# Nanobody mutations against a glyoxalase-family protein

The target is a predicted glyoxalase/bleomycin resistance protein/dioxygenase from Acholeplasmataceae, possibly one domain of it: MFKRIDTAFVYVSNMEASVNWYKEILGLKVALDYPGYVSFKLGETYLTLIQNKDQINQKFSTFNFFVDDAFATHQYLTEKFVEVTEIKSDGVDHFAFFDLDGNRLEICSFK

The starting nanobody, numbered sequentially along the chain: QVQLQESGGGLVQAGGSLRLSCAASGRSFSTYDMGWFRQAPGKEREFVAAIKKDGSFTYDADSVKGRFAISRDNAKNTVYLQMNSLKPEDTAVYYCAAATKGRSITISSFVLYWGQGTQVTVSS

Predicted starting complex, target first:
């Protein structure tokens, strides 16, 4: 029946600029590239950018990234001048960061 | 829209010091992250140093770490690059750069505004 969450969606205003940002800053690899729809491969799942500025969400994220080390990731993003929140460690290590459009993206790390 | 003008370049002996200034004209200087890039003849423009809009964080390229220091004075709409212990390989045209929130000032393709550049020549 249901097997996995296949993709998470992020809405962006300028596809070319956002694809470049996700490639350069997050190191993601493009898997599918259609007008207004670009997906990056993340393990067995995808992250998909949809061009639609009216749906940009700056309030909260509906998914998070898993990373091996939230502190190392936080330092990396800070050195790239990406806006980040303070790391919180309340069962898992987690923080948020923001893309070109101000979409809130969240990271977690646990052992 | 911001206009950037560098000054303070020139000829200096190896081991010497220079201070570059970048004067910004236009509104909202305090909303930009600021940086310095440089380009040697026949090479690509490379990142040198950057400073957050509020001055709370700076980041230097490995090649200049410990020798160069970026600073800013938002009251004067000016960014500085203090360059110490200069080496011949620091010879380049130095460019002031600005980027808005959400763009990484450390990556040249995300820079919104460039200065005209100032030549720094370090002789051995």
């Amino acid at each position: 029946m249901f097997k996995r969450i296949d993709t998470a969606f992020v809405y962006v205003s300028n596809m070319e600029a956002s694809v470049n940002w996700y490639k350069e800053i997050l190191g993601l690899k493009v898997a599918l590239d259609y007008p207004g729809y670009v997906s990056f491969k993340l393990g067995e799942t995808y992250l998909t950018l949809i061009q639609n500025k009216d749906q940009i969400n700056q309030k909260f994220s509906t998914f998070n990234f898993f990373v091996d080390d939230a502190f190392a990731t936080h330092q990396y993003l800070t050195e790239k001048f990406v806006e980040v929140t303070e790391i919180k460690s309340d069962g898992v290590d987690h923080f948020a960061f923001f893309d070109l459009d101000g979409n809130r993206l969240e990271i977690c790390s646990f052992k | 829209q911001v206009q950037l003008q560098e000054s303070g370049g020139g000829l200096v002996q190896a081991g010497g010091s220079l201070r570059l200034s970048c004067a910004a004209s236009g509104r909202s200087f305090s909303t930009y992250d600021m940086g310095w890039f440089r380009q040697a003849p026949g090479k690509e423009r490379e990142f040198v140093a950057a400073i957050k809009k509020d001055g709370s964080f700076t980041y230097d390229a490995d090649s200049v770490k410990g020798r160069f220091a970026i600073s800013r004075d938002n009251a004067k709409n000016t960014v500085y690059l203090q360059m110490n212990s200069l080496k011949p390989e620091d010879t380049a045209v130095y460019y002031c750069a600005a980027a808005t929130k959400g763009r990484s000032i450390t990556i040249s393709s995300f820079v919104l505004y460039w200065g005209q550049g100032t030549q720094v020549t370090v002789s051995s």

Binding was never measured; every structure and outcome here is a computed prediction.

## F57W+I105L

How does F57W+I105L compare with the starting design, our first template? Predicted binding is weaker. Binder F57 (CDR2) rests against target T78, E79 and F81, and binder I105 (CDR3) also meets F81. The candidate has no reliable pose. Both replacements are hydrophobic, so shape may matter here.

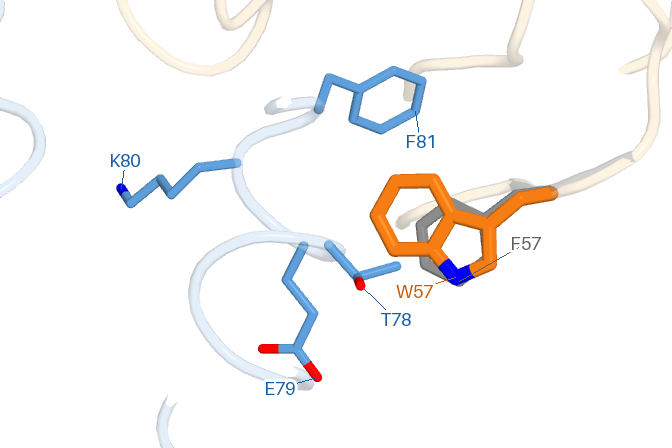
F57W overlaid on the template's pose near target T78, E79 and F81, with the old side chain gray, the new orange and target residues blue. These views use one predicted model apiece and draw its polar contacts as dashes; the description keeps to bonds found in a majority of the models.

## F57N+K101Y

What does F57N+K101Y do? It is predicted to destabilize the complex, and the template stays. Asparagine lacks the ring of binder F57, while tyrosine cannot form the salt bridge from binder K101 (CDR3) to target E83. Either loss could explain the uncertain pose.

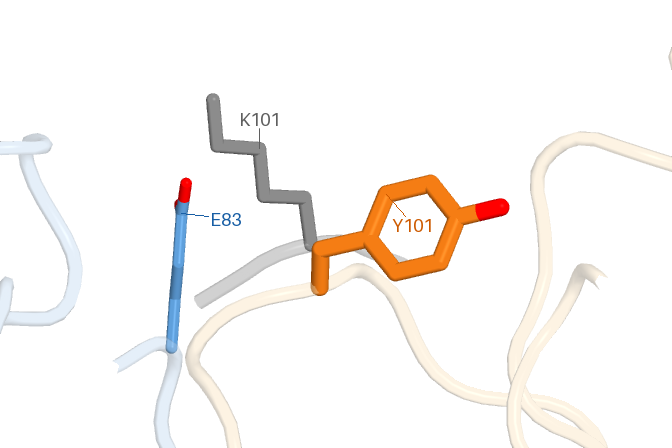
K101Y overlaid on the template's pose beside target E83.

## G102N+R103A

What follows from G102N+R103A in CDR3? Predicted binding is much stronger, and this becomes the template. Binder N102 keeps glycine's backbone hydrogen bond to target W21, adds hydrogen bonds to the backbones of target E83 and D99, and lies against target F98. Binder residue 103 only grazes the target before and after. The amide, able to donate and accept hydrogen bonds, probably helps, though neither mutation is tested alone.

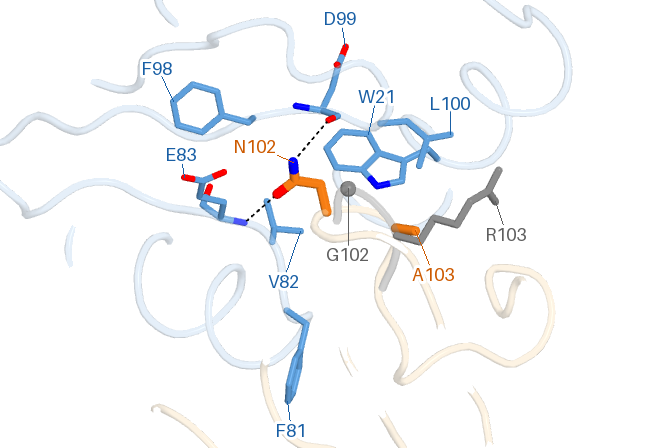
G102N+R103A with target W21, E83, F98, D99 and L100.

## D33N+N102G

How does D33N+N102G fare? It is far inferior by the score, with no dependable pose. Glycine removes the binder's new amide at 102, and D33N neutralizes a CDR1 residue that touches target F81. This candidate alone cannot separate their effects.

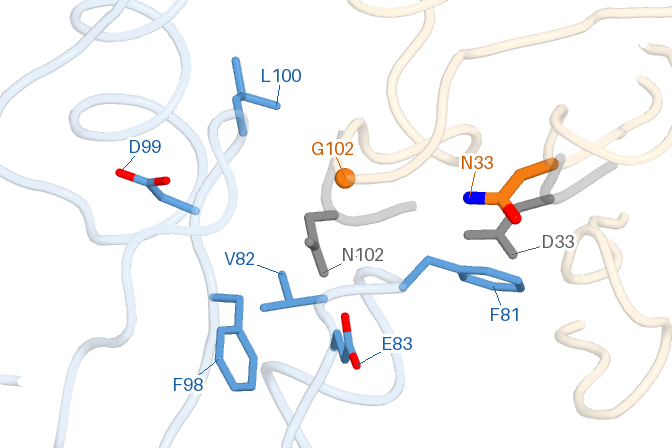
D33N+N102G near target F81, E83, F98 and D99.

## N102D+T106S

What about N102D+T106S in CDR3? The pair is predicted to destabilize the complex severely, leaving its pose unresolved. Aspartate loses the amide's hydrogen-bond donor and would put negative charge near target E83 and D99. Serine drops a methyl group from binder T106, which contacts target F81. Both are plausible costs.

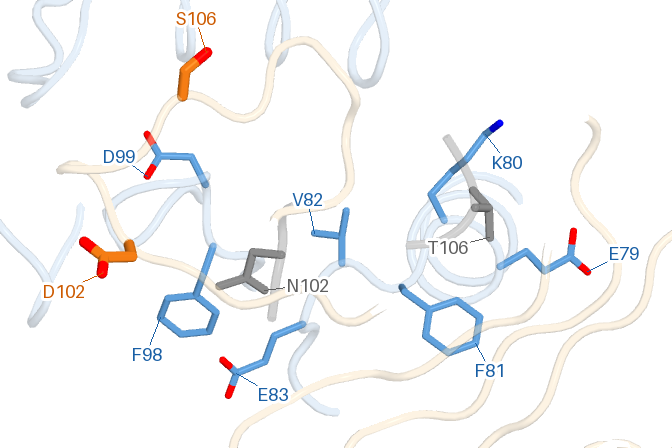
N102D+T106S overlaid on the template's pose near target F81, E83 and D99.

## T31S+N102G

Where does T31S+N102G stand? Predicted binding is weaker, so the template remains. Binder residue 31 (CDR1) makes no consistent contact in either form. G102 keeps the backbone bond to target W21 but loses E83, D99 and F98, which supports a role for the asparagine. The larger drop with D33N+N102G suggests that D33N carries its own cost.

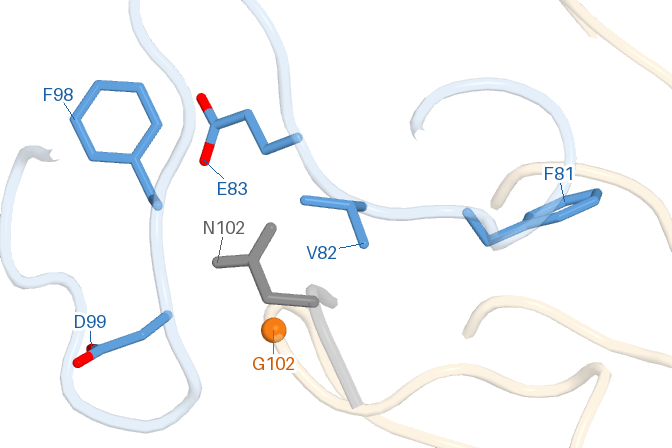
N102G with target E83, F98 and D99.

## I105N+F110L

How does I105N+F110L in CDR3 compare? Predicted binding is much weaker, and no pose is trustworthy. Asparagine puts a polar group where binder I105 meets target F81. Leucine shrinks binder F110, which covers the target's helical N20, W21, E24 and I25. Either mutation could be responsible.

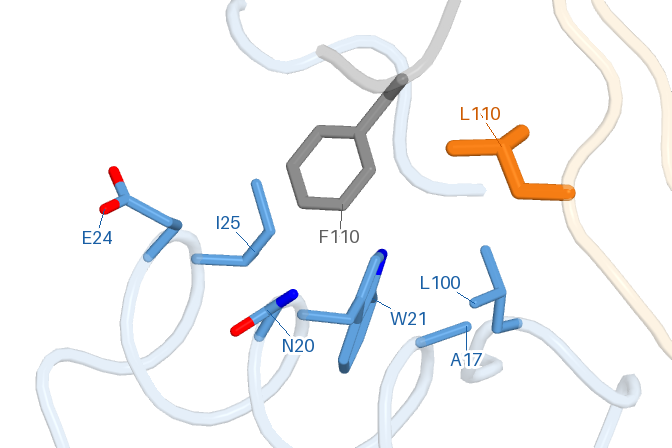
F110L overlaid on the template's pose near target N20, W21, E24 and I25.

## I51K+K52W

What is the effect of I51K+K52W in CDR2? By the score it is far inferior, with an uncertain pose. Binder I51 only brushes target F81, whereas K52 lies against it. Tryptophan may crowd that ring, and lysine at 51 may disturb the nanobody's own packing.

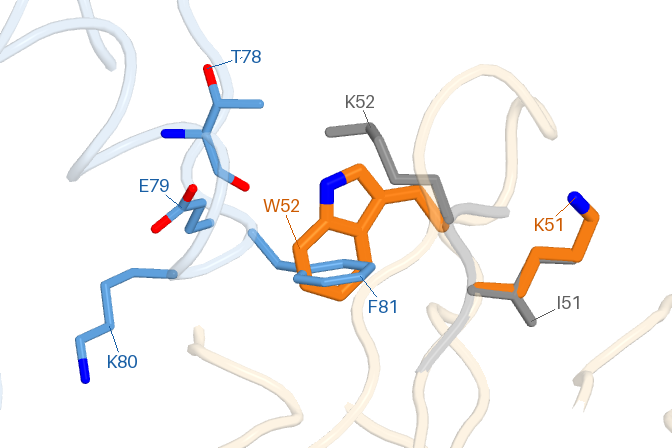
I51K+K52W overlaid on the template's pose near target F81.

## S104N+F110Y

What happens with S104N+F110Y in CDR3? A large destabilization of the complex is predicted, without a reliable pose. Binder S104 hydrogen-bonds to the backbone of target K80, a geometry the longer asparagine may not match. Tyrosine adds a hydroxyl that may fit poorly beside target W21 and I25.

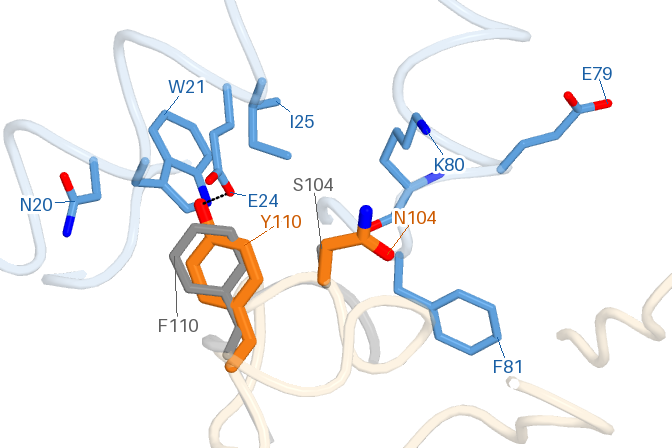
S104N+F110Y with target W21, I25 and K80.

## T106K+F110V

How does T106K+F110V perform? Predicted binding is far weaker and the pose is in doubt. Lysine brings length and charge where binder T106 touches target F81. Valine at binder position 110 may be too short to cover the target helix around W21.

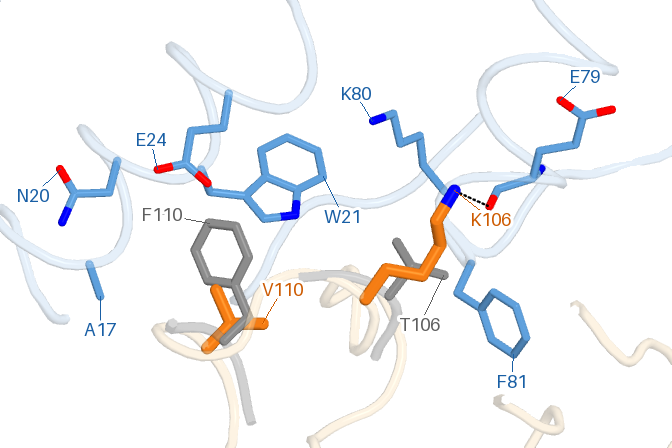
T106K+F110V with target W21, E24, K80 and F81.

## A50G+F110L

What comes of A50G+F110L? It is predicted to stabilize the complex and becomes the template. Without its methyl group, binder residue 50 (CDR2) only skims target F81. L110 keeps target N20, W21 and I25 but gives up E24. Binder I107 now meets E24, and binder S109 hydrogen-bonds to N20. Meanwhile, binder D33 draws back from F81, and N102 loses its bond to target D99.

The smaller side chains may let CDR3 settle differently against the helix, though neither earns the credit alone. Since leucine is tolerated here, I105N becomes the likelier liability in I105N+F110L.

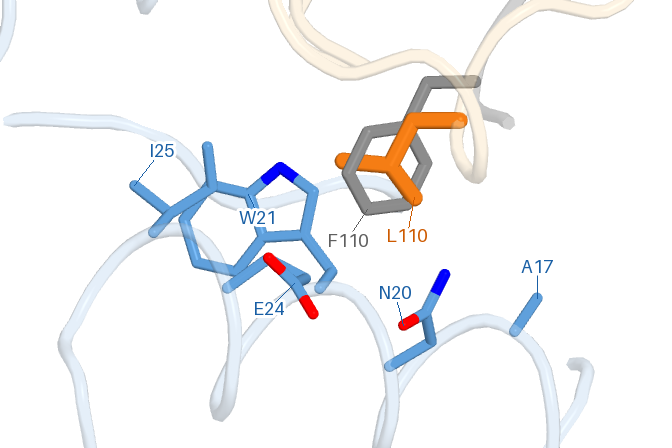
F110L with target N20, W21, E24 and I25.

## G50P+T106D

How does G50P+T106D measure up? It is far inferior by the score and lacks a dependable pose. Proline restricts the binder's backbone at 50, near target F81. Binder T106 now contacts target K80 and F81, and aspartate would set a charge beside that nonpolar ring. Either could disrupt the fit.

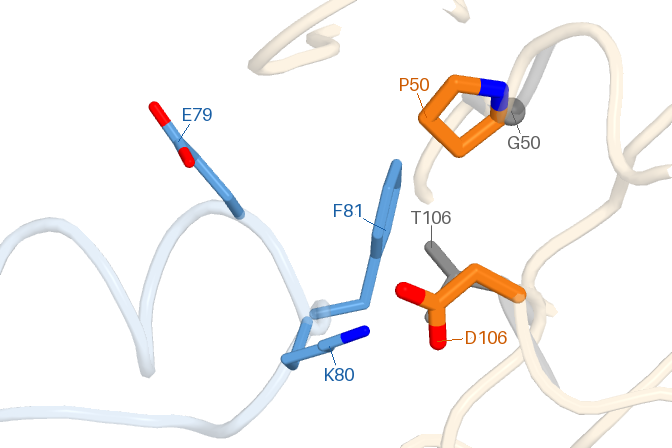
G50P+T106D overlaid on the template's pose near target E79, K80 and F81.

## G50R+S109A

What does G50R+S109A bring? Predicted binding is much weaker, with the pose unresolved. Arginine at binder position 50 may find no room beside target F81. Alanine removes the hydroxyl of binder S109, the residue that hydrogen-bonds to target N20.

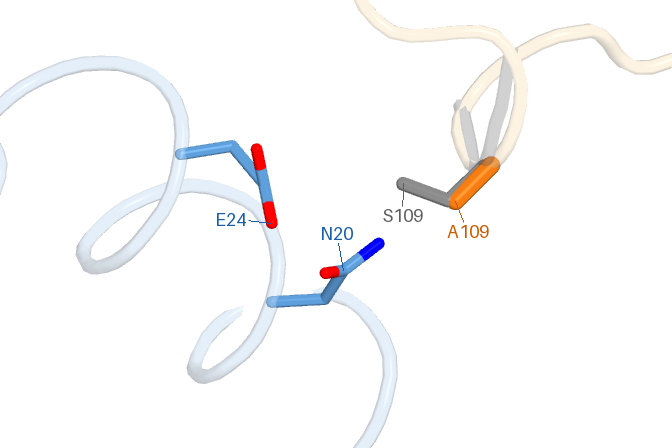
S109A overlaid on the template's pose near target N20 and E24.

## D33F+K52M

What results from D33F+K52M? The mutations are predicted to destabilize the complex greatly, and no pose is convincing. Binder D33 grazes target F81, and K52 presses against it. Hydrophobic replacements might seem to suit an aromatic neighbor, so these contacts do not explain the result.

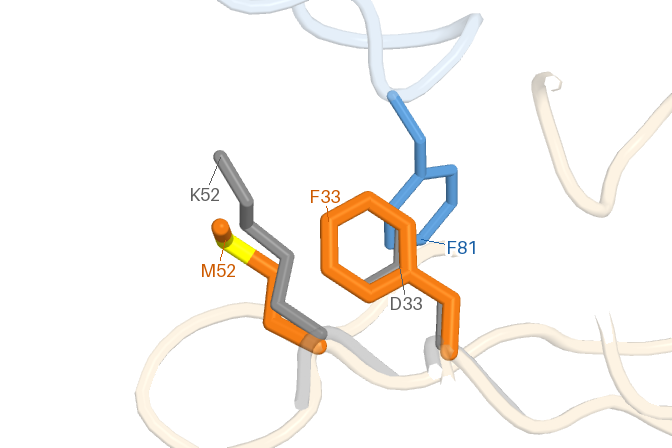
D33F+K52M beside target F81.

## I105Y+I107K

How does I105Y+I107K in CDR3 do? The score makes it far inferior, and its pose is unreliable. Tyrosine may be too bulky where binder I105 meets target F81. Lysine at 107 could in principle pair with target E24, but it gives up isoleucine's compact packing there.

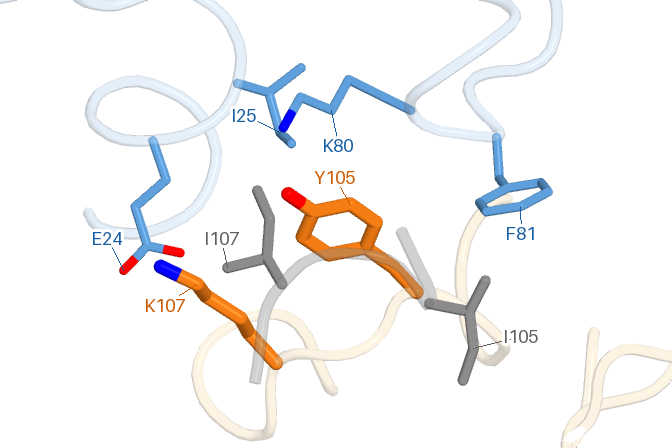
I105Y+I107K with target E24, I25, K80 and F81.

## G50L+S104T

What does G50L+S104T change? Predicted binding becomes far weaker, without a settled pose. Leucine adds bulk at binder position 50, near target F81. Threonine keeps the hydroxyl of binder S104, but its extra methyl could hinder the hydrogen bond to the backbone of target K80.

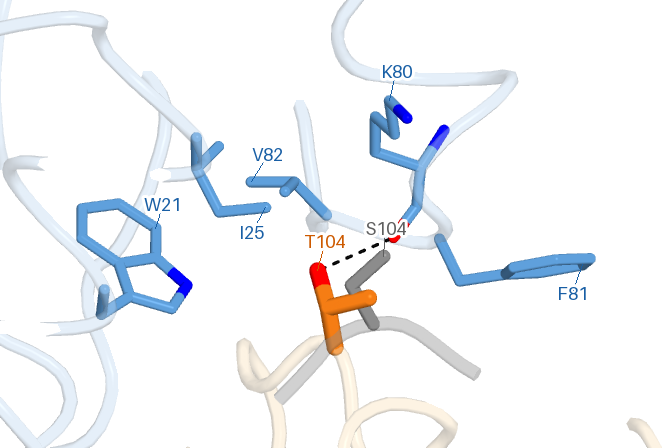
S104T with target W21, K80 and F81.

## The resulting design

The best design carries A50G+G102N+R103A+F110L: QVQLQESGGGLVQAGGSLRLSCAASGRSFSTYDMGWFRQAPGKEREFVAGIKKDGSFTYDADSVKGRFAISRDNAKNTVYLQMNSLKPEDTAVYYCAAATKNASITISSLVLYWGQGTQVTVSS

Its predicted binding is much stronger than the starting design's, although confidence in the modelled interface is moderate.

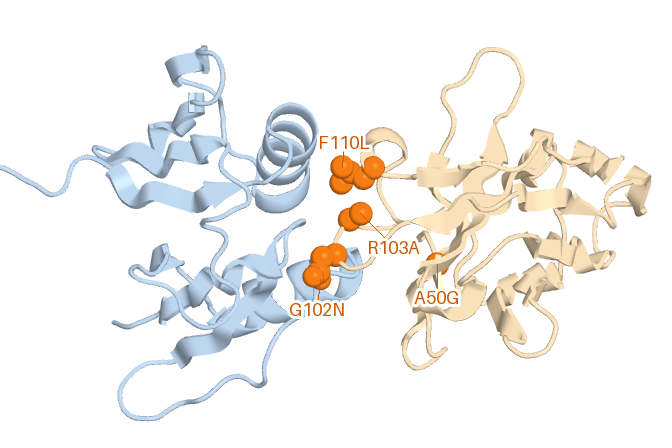
The final complex, with the target pale blue, the binder pale orange and the side chains that differ from the start as orange spheres.

## What this target wants

The predictions favor a close fit around the target's loop residue F81, supplied by binder K52, F57, Y59, I105 and T106, with a small residue at 50. On the target helix bearing N20, W21, E24 and I25, they favor aliphatic side chains at binder 107 and 110 and a hydroxyl at 109.

The favored polar anchors are a positive charge at binder 101 for target E83, a small hydroxyl at 104 for the target's K80 backbone, and a neutral amide at 102, which reaches the target's E83 backbone and F98. Alanine suffices at binder 103.

Because the mutations come in pairs, individual preferences remain inferences. The predictions argue against adding bulk or charge around target F81, placing proline at binder 50, replacing binder N102 with glycine or aspartate, and altering binder S104.